A nanobody against an SRPBCC domain-containing protein

A protein surface that mixes carboxylates with nonpolar side chains poses two problems at once. A binder must cover the nonpolar patches while replacing the hydrogen bonds to water that any buried acid gives up. The site considered here, largely helical and flanked by loops and strands, is such a surface on an SRPBCC domain-containing protein from Alphaproteobacteria. All structures and binding effects described are computed predictions, not measurements.

Target sequence: MTRRMQVDLSEPRDMVLVREFDAPRPLVWKCWSEPEHLAAWWGPDGMSNEVELDVRPGGVQVITMIAADGTRYPIRSVFLEVEVGRKLVGTLTVEDHPMEFHELFAAYAGGDSDGKMRLVMSVLFEDTEGGGTRVTVRQSFPAQSERDANMKMGAEQGWRESFVKLDRHLENLSA

Starting nanobody: EVQLVESGGGVVQPGGSLRLSCVASRISSSIDIMAWYRQTPGNQRDWLATITDDGVTPYADSVKGRFTVSRDNAKNTVYLQMNSLRPEDTALYYCRDLRYHYWGQGTLVTVSS

Predicted structure:
């Protein structure tokens, strides 16, 4: 009941999130691998989503988060590894985000950053002893400065809100 | 729900200066990440500058060096100091909360000789 998302920043280029869910692994996998489910929970509070999803190596994922004012934040991924029910690995880029995002990211990241956040994301799905699922998300950045810039822009709170929505979505599916 | 109100617009000659204000009301905490935009008729709103709660201030190239954004958290107010104004700066100027996507209603700036 009081499970919380844990954040591990000990590896300088990584943001690692660990969260347990009270749902069986196949159901949690379904919520990451089917577009209507992914659209229902992804992103911080107040966002809606349009999702294109092809879960296979070389397949493309596009999640477009849409803010209340209609502003669009497209997230583009190419899957590198897919182990059905167990693991997803893919690129994640935000090249088509609004210019103000790029300028703020560059300001936080410093140096030669062009403001276009790029990373590799892996998601592991593991059974827990109570019949639930532990999800481990690892976002690996090209440099610590970019990992830190993502954190300063509110990535932890965004994921925390998203995972609360996933809890609620899973409860509705289990009812 | 937060309400944003811009003020300080007016008519100014090229090379002149204006200072815009954006006051946030009905706020449960302090203002967050705030930004200024402008819009000319028939065009999309253009981002100009952002100010974060920790003082980071990126600017669009078109205004860098001429415009300065600042904030007064005690008054829940963000300012845009506009110097060396040009006719192409004529626009409706808006402030926006970037986290929650609230917009003000705008204040008009006209730069003409």
């Amino acid at each position: 009941m009081t499970r919380r998302m844990q954040v591990d920043l000990s590896e300088p280029r990584d943001m690692v999130l660990v969260r347990e869910f009270d749902a069986p692994r196949p159901l949690v996998w379904k919520c990451w691998s089917e577009p209507e489910h992914l659209a229902a929970w992804w992103g911080p509070d107040g966002m809606s989503n349009e999702v294109e999803l092809d879960v296979r190596p070389g397949g493309v994922q596009v999640i477009t988060m849409i803010a209340a004012d209609g502003t669009r934040y497209p997230i583009r991924s190419v899957f590198l590894e897919v182990e059905v029910g167990r693991k997803l690995v893919g690129t994640l880029t935000v090249e088509d985000h609004p210019m103000e995002f790029h300028e703020l990211f560059a300001a936080y990241a410093g140096g030669d950053s062009d403001g276009k956040m790029r990373l590799v994301m892996s998601v592991l799905f593991e059974d827990t002893e109570g019949g639930g699922t532990r999800v481990t998300v690892r976002q690996s950045f090209p440099a610590q400065s970019e990992r830190d810039a993502n954190m300063k822009m509110g990535a932890e709170q965004g994921w925390r809100e998203s995972f609360v929505k996933l809890d609620r979505h899973l409860e509705n599916l289990s009812a | 729900e937060v309400q944003l109100v811009e003020s300080g617009g007016g008519v100014v000659q090229p090379g002149g200066s204006l200072r815009l204000s954006c006051v946030a009301s009905r706020i449960s905490s302090s203002i967050d990440i705030m930004a200024w935009y402008r819009q000319t008729p028939g065009n999309q709103r253009d981002w100009l500058a952002t100010i974060t709660d920790d003082g980071v201030t990126p600017y669009a190239d078109s205004v860098k060096g001429r415009f300065t954004v600042s904030r007064d958290n005690a008054k829940n107010t963000v300012y845009l100091q506009m110097n060396s104004l040009r006719p192409e700066d004529t626009a409706l100027y808006y402030c926006r909360d970037l986290r929650y996507h609230y917009w003000g209603q705008g204040t008009l700036v006209t730069v003409s000789s």

Numbering is sequential along each chain and follows no antibody scheme. Each candidate carries substitutions in the nanobody and is compared with the parent sequence, the best design so far.

The first candidate is T50→R + D54→M + H101→Y. In CDR2, T50 has no consistent partner, while D54 lies against target Y108 and hydrogen-bonds to it. In CDR3, H101 touches target A67 and D69 and hydrogen-bonds to target Y73. The result is a large predicted loss. No reliable bound arrangement emerges, and the three effects cannot be separated.

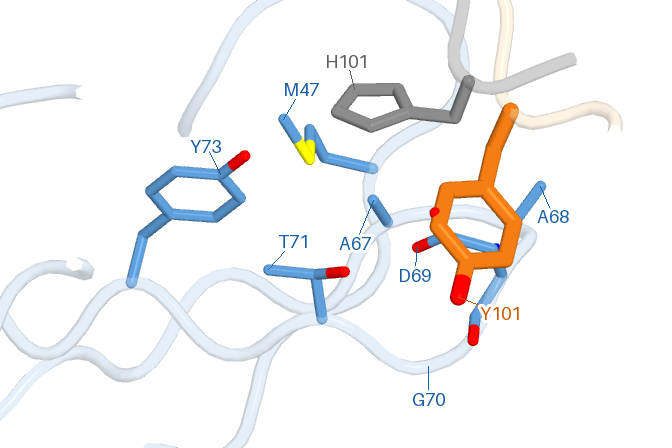
H101→Y is overlaid on the parent pose near target A67, D69 and Y73, with the old side chain gray, the new one orange and target residues blue. Here and below, any dashes link polar atoms that lie close in one sampled model; the text follows the consensus of the predictions, so the two can differ.

H101→K alone replaces the ring that meets target A67, D69 and Y73. Predicted binding is much weaker, with no well-defined complex. Lysine might seem suited to the nearby acid, but its flexible chain probably cannot reproduce the shape and hydrogen bonding of an imidazole.

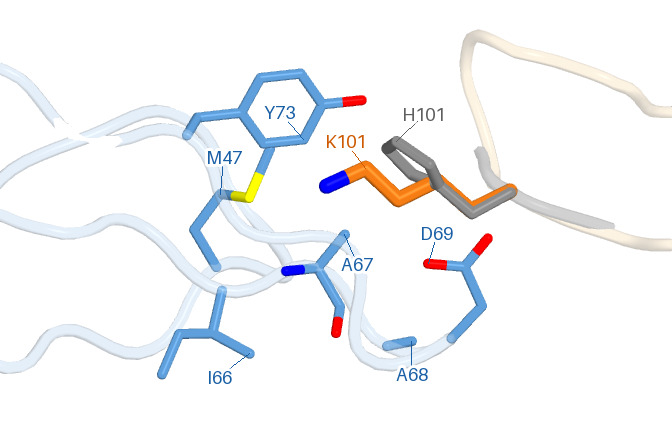
H101→K is overlaid on the parent pose beside target A67, D69 and Y73.

D54→I puts a branched hydrocarbon in place of the carboxylate beside target Y108. It is predicted to destabilize the complex greatly. The nanobody's placement becomes uncertain, perhaps because the hydrogen bond helps orient CDR2 in this parent.

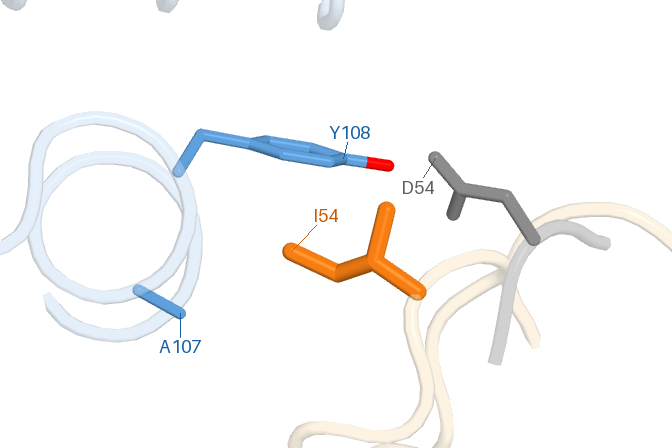
D54→I is shown with target A107 and Y108.

T50→P + P58→T + R96→P alters the unengaged T50, the proline resting on target E103 and L104, and an arginine that forms salt bridges with target D69 and E100 and a hydrogen bond with target T71. A large predicted loss follows, without a dependable pose. Lost charge pairing and backbone strain from two new prolines are both plausible causes.

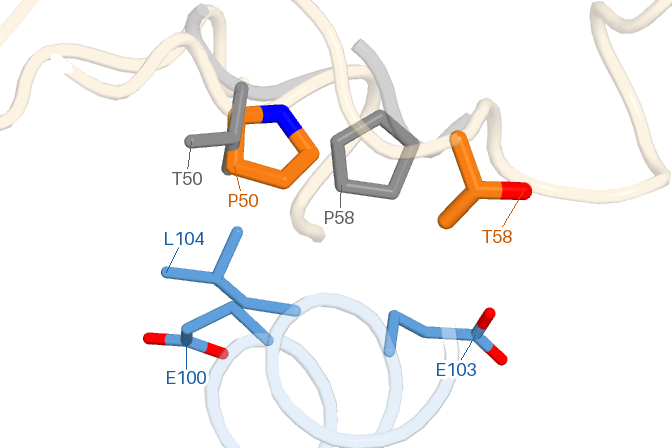
P58→T and T50→P are overlaid on the parent pose near target E100, E103 and L104.

D54→H + P58→T + H101→F changes the contacts with target Y108, with target E103 and L104, and with the patch around target Y73. Predicted binding is far weaker, and the geometry is unresolved. Phenylalanine keeps a ring but cannot supply histidine's hydrogen bond, which may contribute.

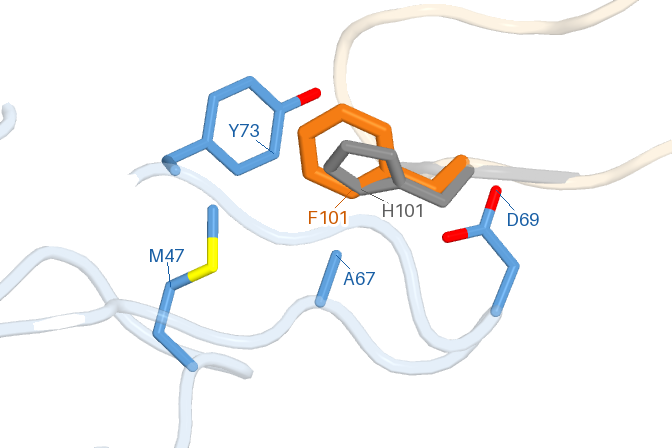
H101→F is overlaid on the parent pose among target M47, A67, D69 and Y73.

D54→Y exchanges the acidic partner of target Y108 for an aromatic one. The predicted loss is large. No convincing complex forms in the model, suggesting that a bulky phenol cannot stand in for the small carboxylate.

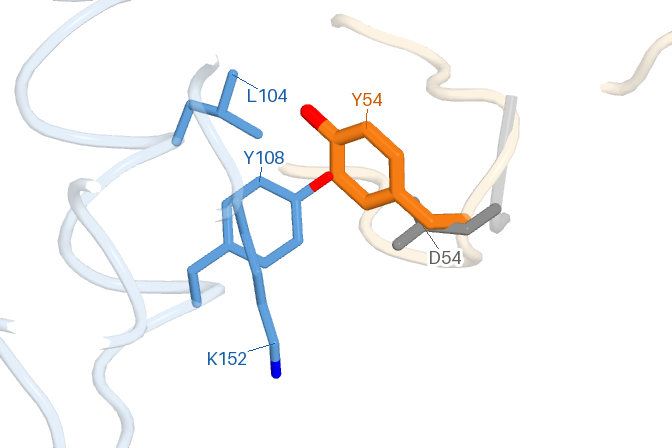
D54→Y is overlaid on the parent pose near target L104, Y108 and K152.

S28→D + D54→E + R99→F involves a CDR1 serine with no lasting contact, the partner of target Y108, and an arginine paired with target E161. Predicted binding is weaker. D28 remains unengaged, E54 touches target K152, and F99 lies against target P44, G154 and Q157. These contacts apparently fail to repay the lost polar interactions, though no single substitution can be blamed.

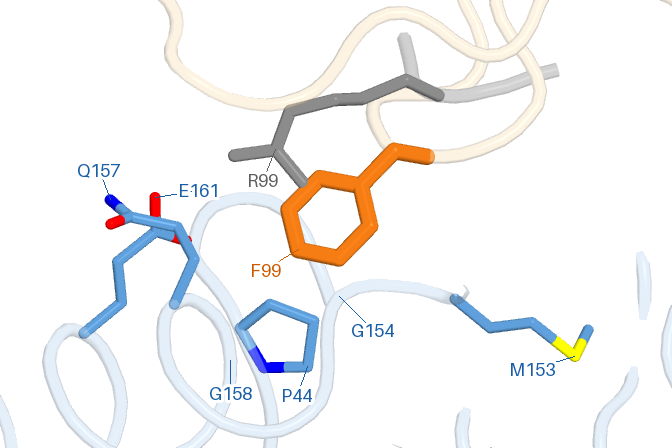
R99→F is shown with target P44, G154, Q157 and E161.

T50→N changes a residue that has no regular contact with the target. It is predicted to destabilize the complex severely, leaving no trustworthy pose. The parent's contacts do not explain this.

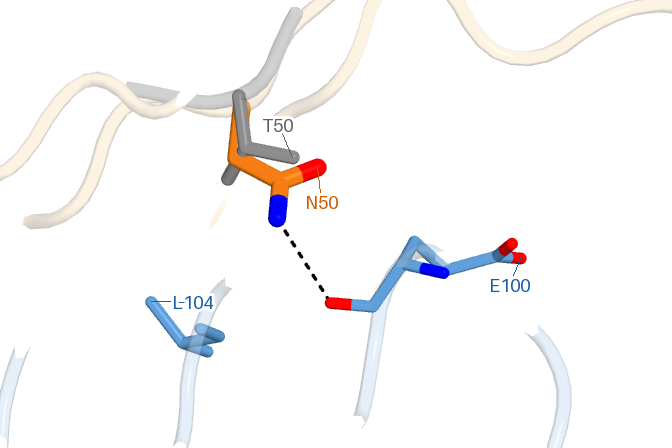
T50→N is shown with target E100 and L104.

R99→Y replaces the arginine that forms a salt bridge with target E161. Predicted binding is essentially unchanged, and the parent sequence stays. Y99 rests against target Q157, and nanobody T52 gains a hydrogen bond to target Y108. New contacts seem to offset the missing ion pair.

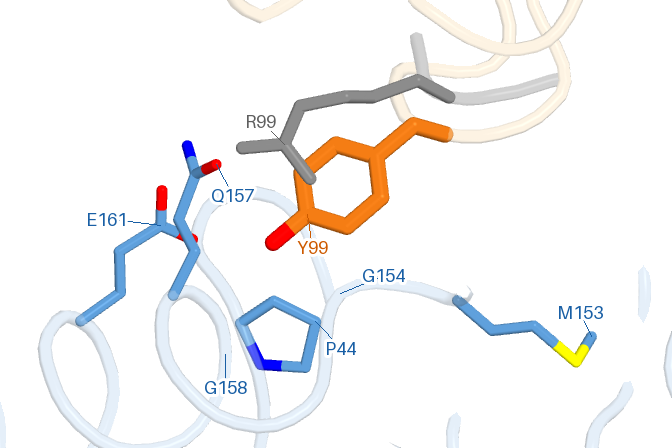
R99→Y is shown with target P44, Q157 and E161.

S29→F + D54→E + V56→L alters a noncontacting serine and two residues that touch target Y108. This brings a predicted loss. F29 finds no partner, E54 forms a salt bridge with target K152, and L56 covers target A107 and Y108. Nanobody T52 and P58, however, both lose target L104, which may outweigh the additions.

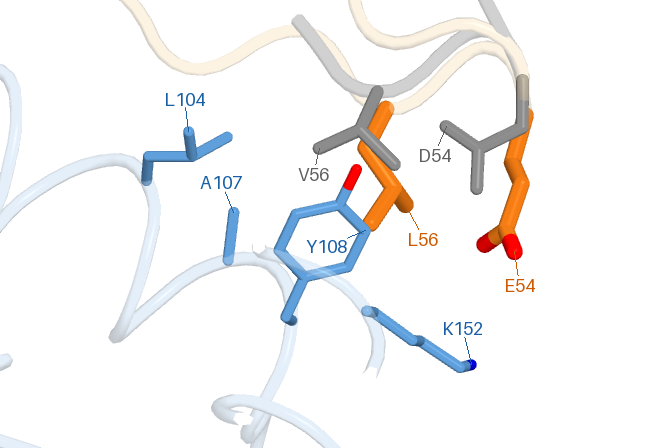
V56→L and D54→E are shown with target L104, A107, Y108 and K152.

T50→R + D54→L + V56→W enlarges the unengaged T50 and replaces the same two neighbors of target Y108. Predicted binding is much weaker, with no settled arrangement. Crowding and removal of the carboxylate are possible reasons.

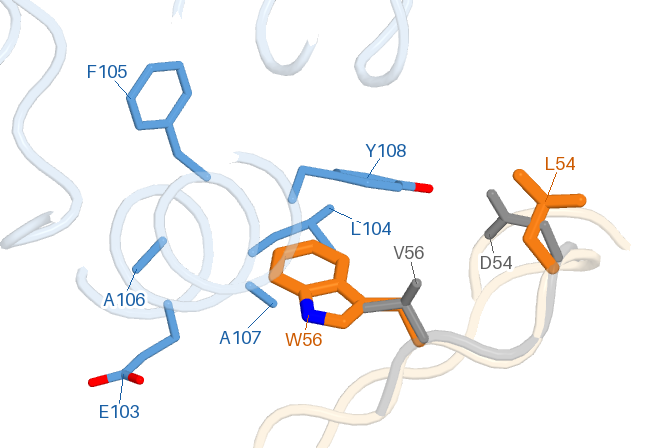
V56→W and D54→L are overlaid on the parent pose near target L104, A107 and Y108.

I31→S makes a CDR1 residue with no persistent target contact small and polar. The result is a predicted gain, and this candidate becomes the parent sequence. S31 also stays clear of the target, but nanobody I33 now reaches target L104. The benefit is probably indirect, perhaps through loop conformation, since that contact also appears in candidates that bring no gain.

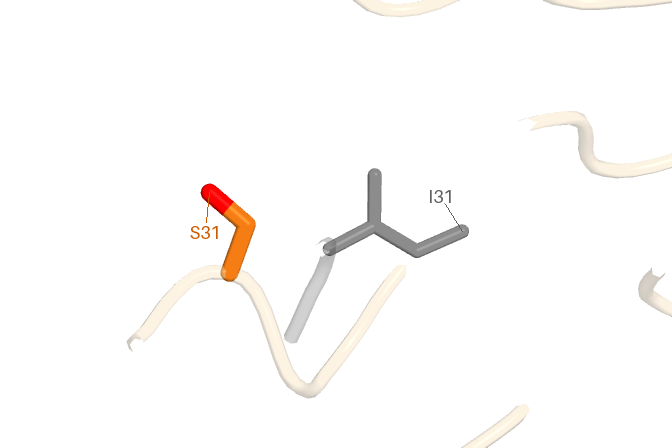
I31→S is shown with the earlier nanobody overlaid on the new pose.

V56→L + P58→I + L98→F changes the valine on target Y108, the proline on target E103 and L104, and a CDR3 leucine without a stable partner. The combination is predicted to destabilize the complex. L56 touches target A107 and Y108, I58 keeps the proline's partners, and F98 reaches target E100, L104 and M153. Nanobody D54 loses target Y108 entirely, possibly displaced by the longer L56.

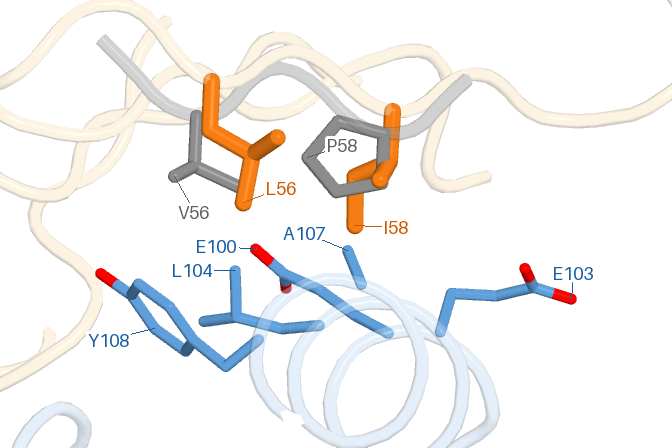
P58→I and V56→L are shown with target E103, L104, A107 and Y108.

P58→I + L98→F + R99→F again replaces the proline on target E103 and L104 and the unengaged leucine, along with the arginine paired to target E161. Predicted binding is much stronger, and all three join S31 in the parent sequence.

The pose shifts. I58 retains target E103 and L104, F98 spans target E100, L104 and M153, and F99 covers target P44, G154, Q157 and G158. Glycines leave backbone exposed, which may suit a flat ring. Nanobody T50 and Y100 gain hydrogen bonds to target E100 and E161 respectively, while D54 loses its bond to target Y108. The benefit seems to depend on the combination, since each substitution also occurs in a candidate with a predicted loss.

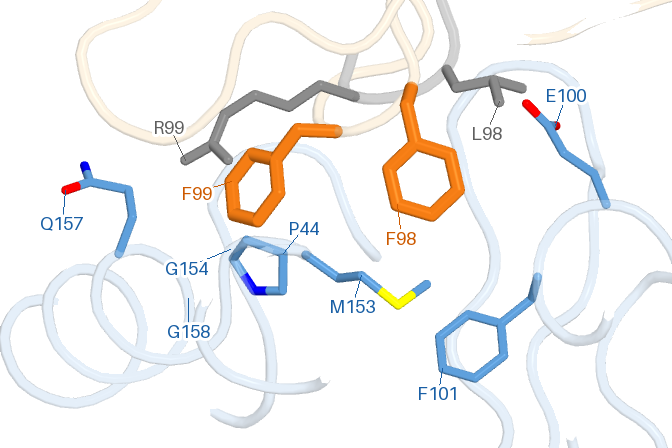
R99→F and L98→F are shown with target P44, E100, M153, G154, Q157 and G158.

I58→K introduces a charge where isoleucine meets target E103 and L104. A large predicted loss results, and the nanobody has no clear placement. Despite the neighboring glutamate, this position appears to need compact nonpolar contact.

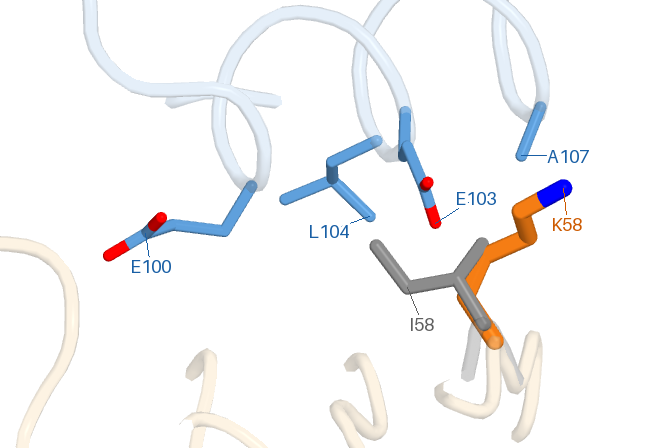
I58→K is shown with target E100, E103, L104 and A107.

Y100→S shortens the residue that lies along target E161 and hydrogen-bonds to it. Predicted binding is far weaker. S100 makes no sustained contact, and nanobody F99 leaves target P44, Q157 and G158 while picking up target M153. A salt bridge from R96 to target D69 does not compensate. The tyrosine probably both engages the acid and positions the adjacent ring.

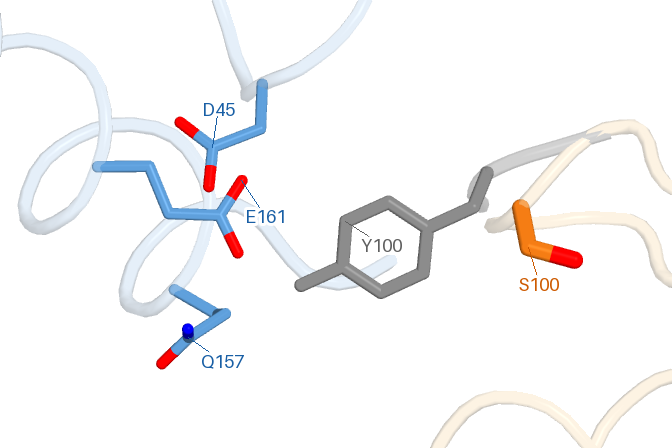
Y100→S is shown with target D45, Q157 and E161.

The best design overall carries I31→S + P58→I + L98→F + R99→F. Its interface is modelled with confidence, and its predicted binding is much stronger than that of the starting nanobody.

Final sequence: EVQLVESGGGVVQPGGSLRLSCVASRISSSSDIMAWYRQTPGNQRDWLATITDDGVTIYADSVKGRFTVSRDNAKNTVYLQMNSLRPEDTALYYCRDFFYHYWGQGTLVTVSS

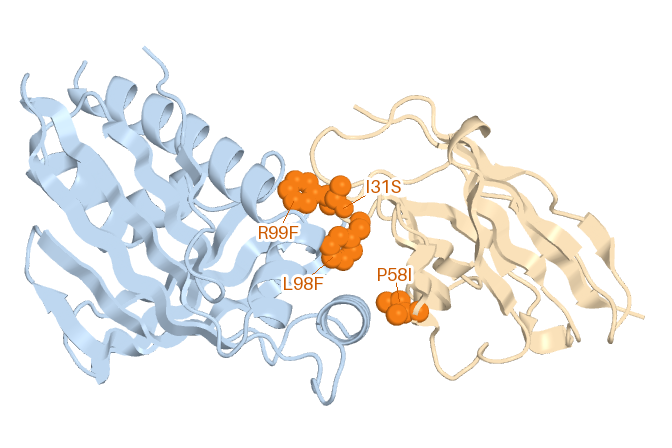
The final complex is shown with the target pale blue, the nanobody pale orange and the substituted side chains as orange spheres.

The predictions favor a binder that covers the nonpolar surface while giving the acids polar partners. Nanobody I33, I58 and F98 gather around target L104, F99 lies over the patch at target G154 and G158, and framework W47 rests on target M99, E100 and E103. Nanobody Y37, T50 and R96 supply hydrogen bonds and a countercharge to target E100. Its polar rings serve the other acids, with Y100 on target E161 and both H101 and W103 on target D69. Away from the contacts, serine is preferred to isoleucine at position 31.

The predictions disfavor lysine at nanobody position 58 or 101, serine at 100, asparagine at 50 and, at least in the starting pose, isoleucine or tyrosine at 54. Placing a positive charge near one of this target's acids is not enough, and the favored side chains are those whose shape and hydrogen bonding fit together with their neighbors.